Mutations in a minibinder against a carrier domain-containing protein

Target, a carrier domain-containing protein or one domain of it: MKNIDKLKKILIEIFKIENIDEITDEMGPNDIKDWDSLAHVELVNALEEEFEINLDVIDISRMYTIGDIKKILNKYEVEI

Starting minibinder, 76 residues: SNVSPEDRQRAIRFMFAMMEEIGRIIAENPGKSQEEQRQLVAEAHERVAAEEGVIDEIKDSLLGFILELFEAEYNQ

Here is the predicted structure of the unmutated complex.
């Protein structure tokens, strides 16, 4: 399974997305209804488990948009 | 890094609280300049970090990012 497909699976499950194709890199908590602080914790845990990485707190806090998530994963050598 | 799970959760809550606060500052201060509103965000950063129990290292590290979020929202 490609890394982008693994990320999409996580996003669908955590944010309860019905149509992943409508999700853009510019979308953040103001655009995705179920993206609250609890979901953010769950997202971080899922990313760390799936990709076997340990995100530091500054990077976790800077995951504001879907595009930010992708950029930070690339920082941790998870090619998206 | 020496960040506890609790400090990690507090940082996330802080970020979401600040996203809401930035929106409120912009919406409620239309007569103030960008620089005046930026100062209100900086002041809120200190206050909200204290309220959420965020340690100084994390608070200080996130200030630049918080101000970048303000600039992006203001200039929309």
């Amino acid at each position: 399974m490609k890394n982008i497909d693994k990320l999409k699976k996580i996003l669908i499950e955590i944010f309860k997305i019905e149509n992943i194709d409508e999700i853009t890199d510019e979308m953040g908590p103001n655009d995705i209804k179920d993206w609250d602080s609890l979901a953010h914790v769950e997202l971080v845990n899922a990313l760390e488990e799936e990709f076997e990485i340990n995100l530091d707190v500054i990077d976790i806090s800077r995951m504001y948009t879907i595009g930010d998530i992708k950029k930070i994963l690339n920082k941790y050598e998870v090619e998206i | 890094s020496n960040v506890s799970p609790e400090d990690r959760q507090r940082a996330i809550r802080f970020m979401f609280a600040m996203m809401e606060e930035i929106g409120r500052i912009i919406a409620e201060n239309p007569g103030k300049s960008q620089e005046e509103q930026r100062q209100l965000v900086a002041e809120a950063h200190e206050r909200v970090a204290a309220e959420e129990g965020v340690i100084d290292e994390i608070k200080d590290s996130l200030l630049g990012f918080i101000l970048e979020l303000f600039e992006a929202e203001y200039n929309q």

The site on the target combines helical residues, among them Ser37, His40, Val41, Glu48, Val57, Ile58, Ile60, Ser61 and Arg62, with the loop residues Pro29, Trp35, Asp36, Asn54, Leu55 and Tyr64. The starting binder faces it with Arg8, Ile12, Met15, Phe16 and Met19 from helix 1, with Ile58, Ser61, Leu62, Phe65 and Leu69 from helix 3, and with Val3 from a loop.

All structures and binding effects here are computed, and would take experiments to confirm. Each trial makes one mutation in the parent, the best design up to that point, and is judged against it.

1. F65L replaces a helix 3 phenylalanine that rests against target Arg62 and Tyr64. Upon this mutation, the complex is predicted to form more readily. Leu65 keeps the contact with Arg62 and exchanges Tyr64 for target Ser61. A smaller, branched hydrophobic side chain may fit this target helix better than a flat ring does. F65L is carried forward.

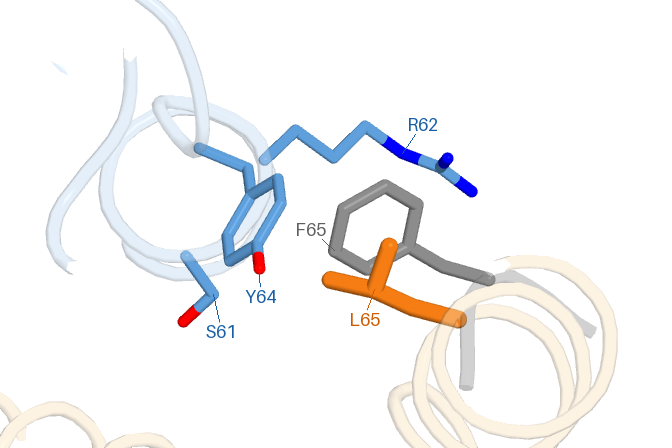
F65L beside target Ser61, Arg62 and Tyr64, with the old side chain in gray, the new one in orange and target residues in blue. Dashes in these pictures mark polar contacts in a single prediction; the text goes by what most predictions agree on, which may be fewer bonds.

2. F16K puts lysine in place of the helix 1 ring that lies against target Pro29, Trp35, Asp36, Ser37 and His40. By prediction, the variant should bind far less tightly than the parent. No reliable bound arrangement emerges. Although target Asp36 offers an opposite charge, a flexible lysine probably cannot replace the ring's broad nonpolar surface. Phe16 stays.

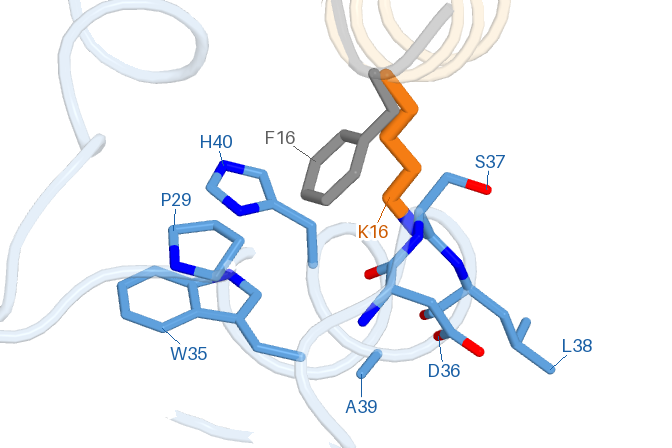
F16K overlaid on the parent's pose, with target Pro29 and Trp35 through His40.

3. E20D shortens an acidic side chain on helix 1 that makes no lasting contact with the target. Modelled in complex with the target, the variant is seemingly a stronger binder. Asp20 makes no lasting contact either, so the contacts do not explain the gain. E20D joins F65L in the parent.

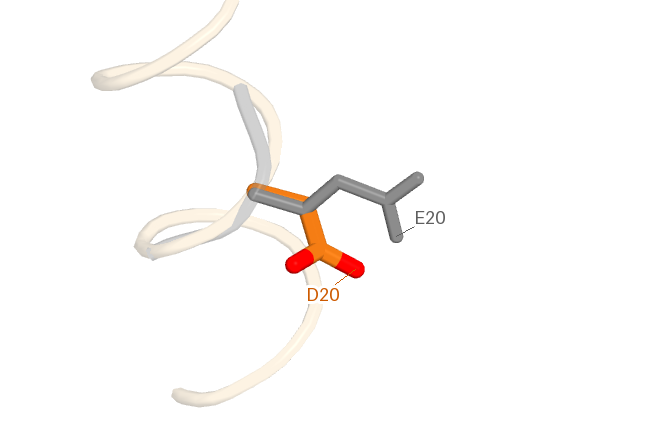
E20D on the binder, with no target residue near enough to be drawn.

4. F16R exchanges the ring beside target Pro29, Trp35 and His40 for arginine. With this change, the complex is expected to form far less readily, and the binder cannot be placed with confidence. Arginine has a flat end that can stack on aromatic rings, but partly burying its charge here may cost more than stacking returns. The mutation is dropped.

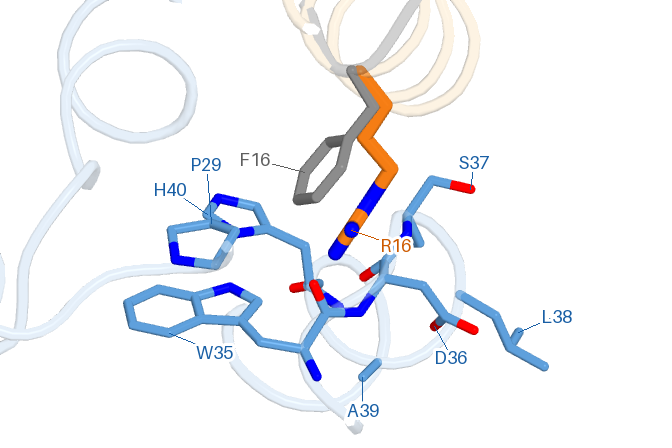
F16R superimposed on the parent's pose, near target Pro29 and Trp35 through His40.

5. S61F enlarges binder Ser61, a helix 3 residue that only grazes target Ile58 in the parent. The variant is predicted to bind much less tightly than the parent, and its position on the target is uncertain. A ring could in principle pack well against isoleucine, but the space between the helices may be too narrow for one. The binder keeps its serine.

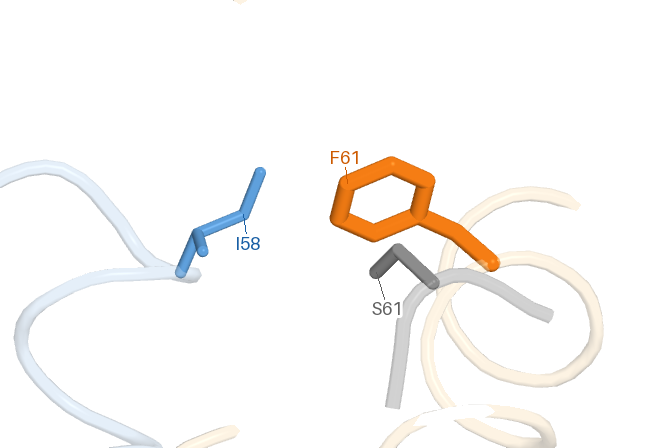
Binder mutation S61F next to target Ile58.

6. F16W offers a larger aromatic group to the target patch that Phe16 covers, Pro29, Trp35, Asp36, Ser37 and His40. In the modelled complex, the variant appears to be a weaker binder. Trp16 touches the same residues, and the loss is milder than with lysine or arginine. Aromatic character seems to preserve the binding mode, while the bulkier indole probably fits less snugly. The parent is unchanged.

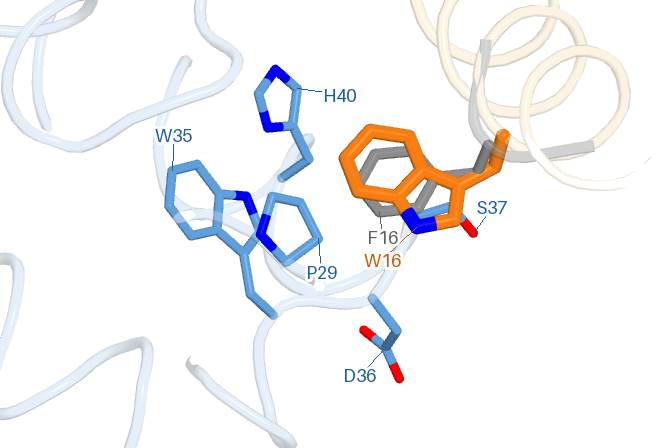
F16W among target Pro29, Trp35, Asp36, Ser37 and His40.

7. M15L changes a helix 1 methionine that, in the parent, leans on target Ser61 and Tyr64. Upon this mutation, the complex is predicted to form far less readily. There is no dependable structure from which to read new contacts. Both residues are hydrophobic and similar in volume, so shape is the likely issue: leucine branches, whereas methionine is slender, flexible and longer in reach. Met15 is retained.

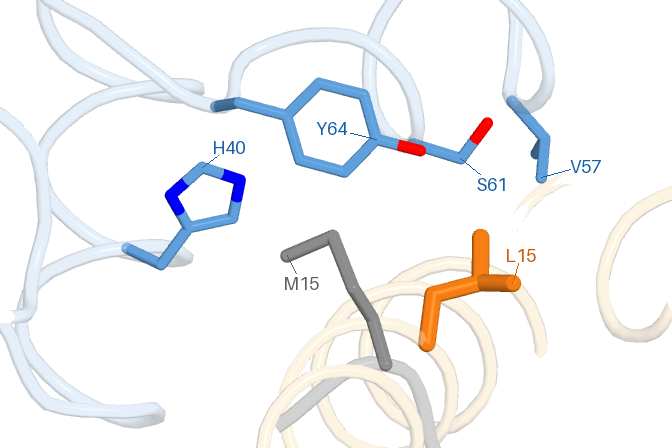
M15L with target His40, Val57, Ser61 and Tyr64.

8. F16N substitutes a small amide for the ring that spans the target surface from Pro29 and Trp35 to His40. The variant is expected to bind far less tightly than the parent, and its docking is unresolved. Asparagine is neutral, so charge alone cannot account for the losses at this position. The missing aromatic surface is the more plausible common cause. F16N is set aside.

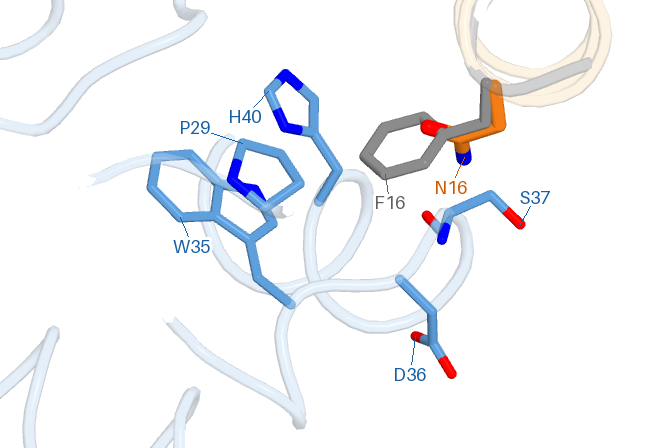
F16N placed on the parent's pose, with target Pro29, Trp35, Asp36, Ser37 and His40.

9. R8K alters the helix 1 arginine that forms a salt bridge with target Glu48 and lies against target Ile60. Modelled with the target, the variant is seemingly a stronger binder. Lys8 keeps both interactions and adds hydrogen bonds to target Asn54 and the backbone of target Leu55, while binder Leu62 loses its packing against target Ser61. The compact ammonium group may settle among these polar partners more easily than arginine's wide guanidinium. R8K is carried forward with F65L and E20D.

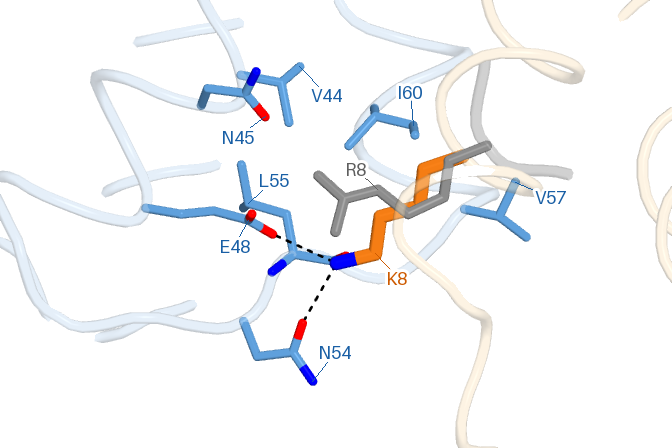
R8K with target Val44, Asn45, Glu48, Asn54, Leu55, Val57 and Ile60.

10. I12Y introduces tyrosine on helix 1, where isoleucine nestles among target Ser37, His40, Val41 and Ile60. With tyrosine there, the complex is computed to form much less readily, and no trustworthy placement is found. The long, rigid ring is probably too large for a space that suits isoleucine, and its hydroxyl may lack a partner. Ile12 stays.

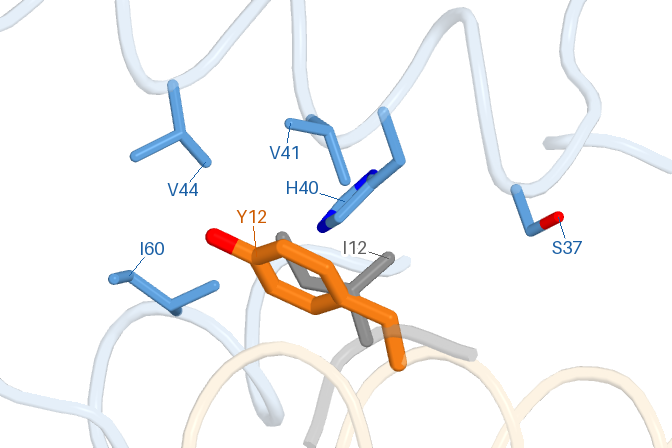
I12Y beside target Ser37, His40, Val41, Val44 and Ile60.

11. F16S trims the side chain that covers target Pro29, Trp35, Asp36, Ser37 and His40 down to serine. According to the prediction, the variant should bind far less tightly than the parent. Its bound geometry is undetermined. Serine is unlikely to clash with anything, which again suggests that the ring's packing is what matters. The parent keeps Phe16.

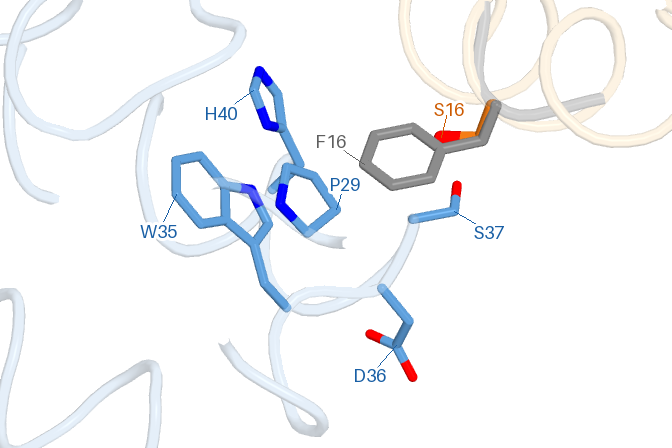
F16S laid over the parent's pose, facing target Pro29, Trp35, Asp36, Ser37 and His40.

12. L62M lengthens a helix 3 residue in light contact with target Val57, Ile58 and Ser61. As modelled, the variant looks like a weaker binder. Met62 brushes only target Ile58 and Ser61, while binder Met15 gains contact with target His40 and binder Met19 with target Pro29. Added contacts therefore need not mean a better design. Leucine may help set how the two binder helices meet the target, and it is retained.

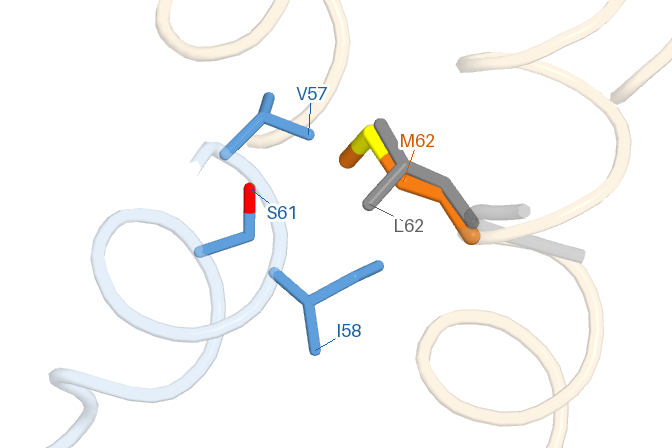
L62M alongside target Val57, Ile58 and Ser61.

13. L62T puts a shorter, polar residue in place of the same leucine, which skims target Val57, Ile58 and Ser61. Upon this mutation, the complex is predicted to form far less readily. Thr62 sits against target Ser61, and contacts shift elsewhere. Binder Met19 picks up target Pro29 and Tyr64, and binder Glu57 meets target Ile58, but binder Gln9 leaves target Val41 and binder Leu65 leaves target Ser61. As with methionine, the changes suggest that position 62 influences how the whole binder sits, and threonine's lower helix propensity may add to the cost. L62T is dropped.

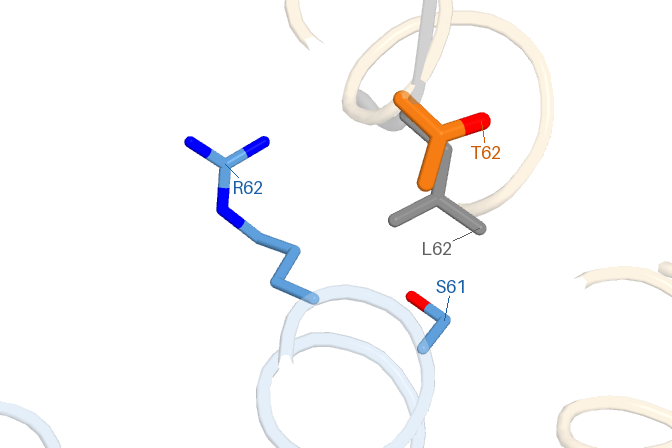
L62T near target Ser61 and Arg62, with the parent binder overlaid on the variant's pose.

14. L69G removes the helix 3 side chain that touches target Tyr64. The variant is expected to bind about as well as the parent. Gly69 has no persistent contact with the target, which suggests that the leucine's contact contributes little. With no gain from the change, the parent keeps Leu69.

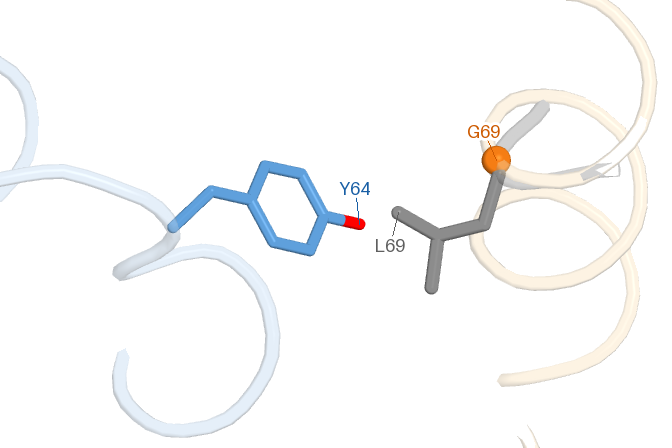
L69G next to target Tyr64.

15. F16N is tried again, now in the parent carrying Lys8, where Phe16 still meets target Pro29, Trp35, Asp36, Ser37 and His40. Modelled with the target, the variant is seemingly a far weaker binder, with no settled binding mode. The hydrogen bonds gained at position 8 apparently cannot make up for the ring. The parent is unchanged.

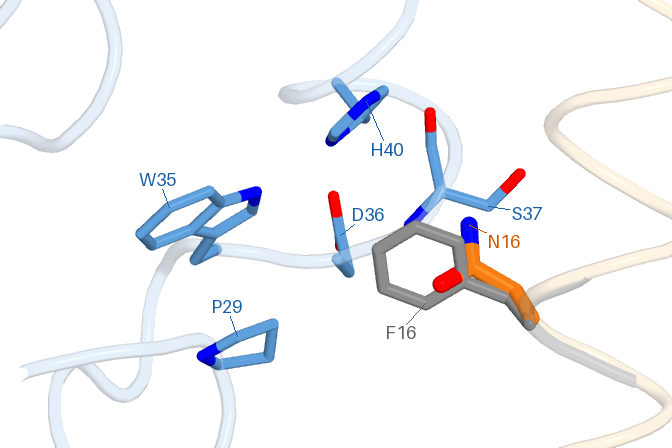
F16N superimposed on the pose of the Lys8 parent, with target Pro29, Trp35, Asp36, Ser37 and His40.

16. I12N places an amide where isoleucine contacts target Ser37, His40, Val41 and Ile60. After this mutation, the complex is predicted to form far less readily, and the model gives no credible arrangement of the two chains. Asparagine is small enough to fit, but is probably a poor partner for the nonpolar Val41 and Ile60. Together with I12Y, this suggests that both size and hydrophobicity count here. Ile12 stays.

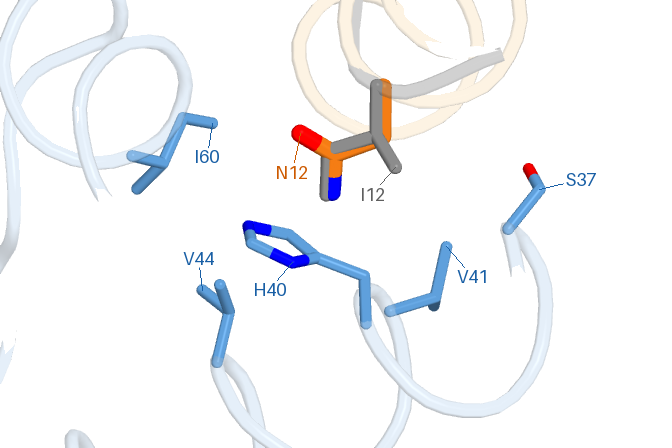
I12N overlaid on the parent's pose, among target Ser37, His40, Val41, Val44 and Ile60.

The best design of the series carries R8K, E20D and F65L. It is predicted to bind far better than the starting design, and its interface is modelled with confidence.

Final sequence: SNVSPEDKQRAIRFMFAMMDEIGRIIAENPGKSQEEQRQLVAEAHERVAAEEGVIDEIKDSLLGLILELFEAEYNQ

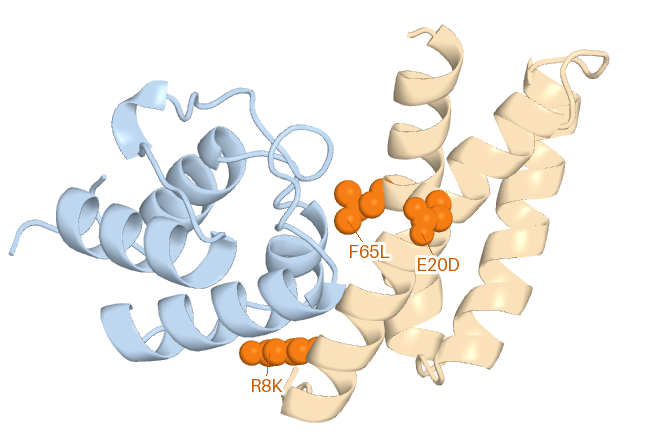
The whole final complex, with the target in pale blue, the binder in pale orange and the side chains changed by R8K, E20D and F65L as orange spheres.

For this target, the predictions favor an interface centered on binder helix 1. Position 16 does best with phenylalanine against target Pro29, Trp35 and His40; tryptophan is poorer, and the charged and small polar residues tried are far poorer. Position 12 favors a compact hydrophobic isoleucine against target Val41 and Ile60, and position 15 favors flexible methionine over leucine beside target Ser61. At position 8, lysine is preferred to arginine, pairing with target Glu48 while hydrogen bonding to Asn54 and the Leu55 backbone. Aspartate is favored over glutamate at position 20, for reasons the contacts do not reveal.

On helix 3, where binder Ile58 rests on target Val57, the predictions favor leucine at 65 against target Ser61 and Arg62, leucine at 62 and a small serine at 61, while the side chain at 69 seems dispensable. They argue against polar replacements at 12 and 16, against large rings at 12 and 61, and against treating binder positions 61 and 62 as free to change merely because their contact with the target is light.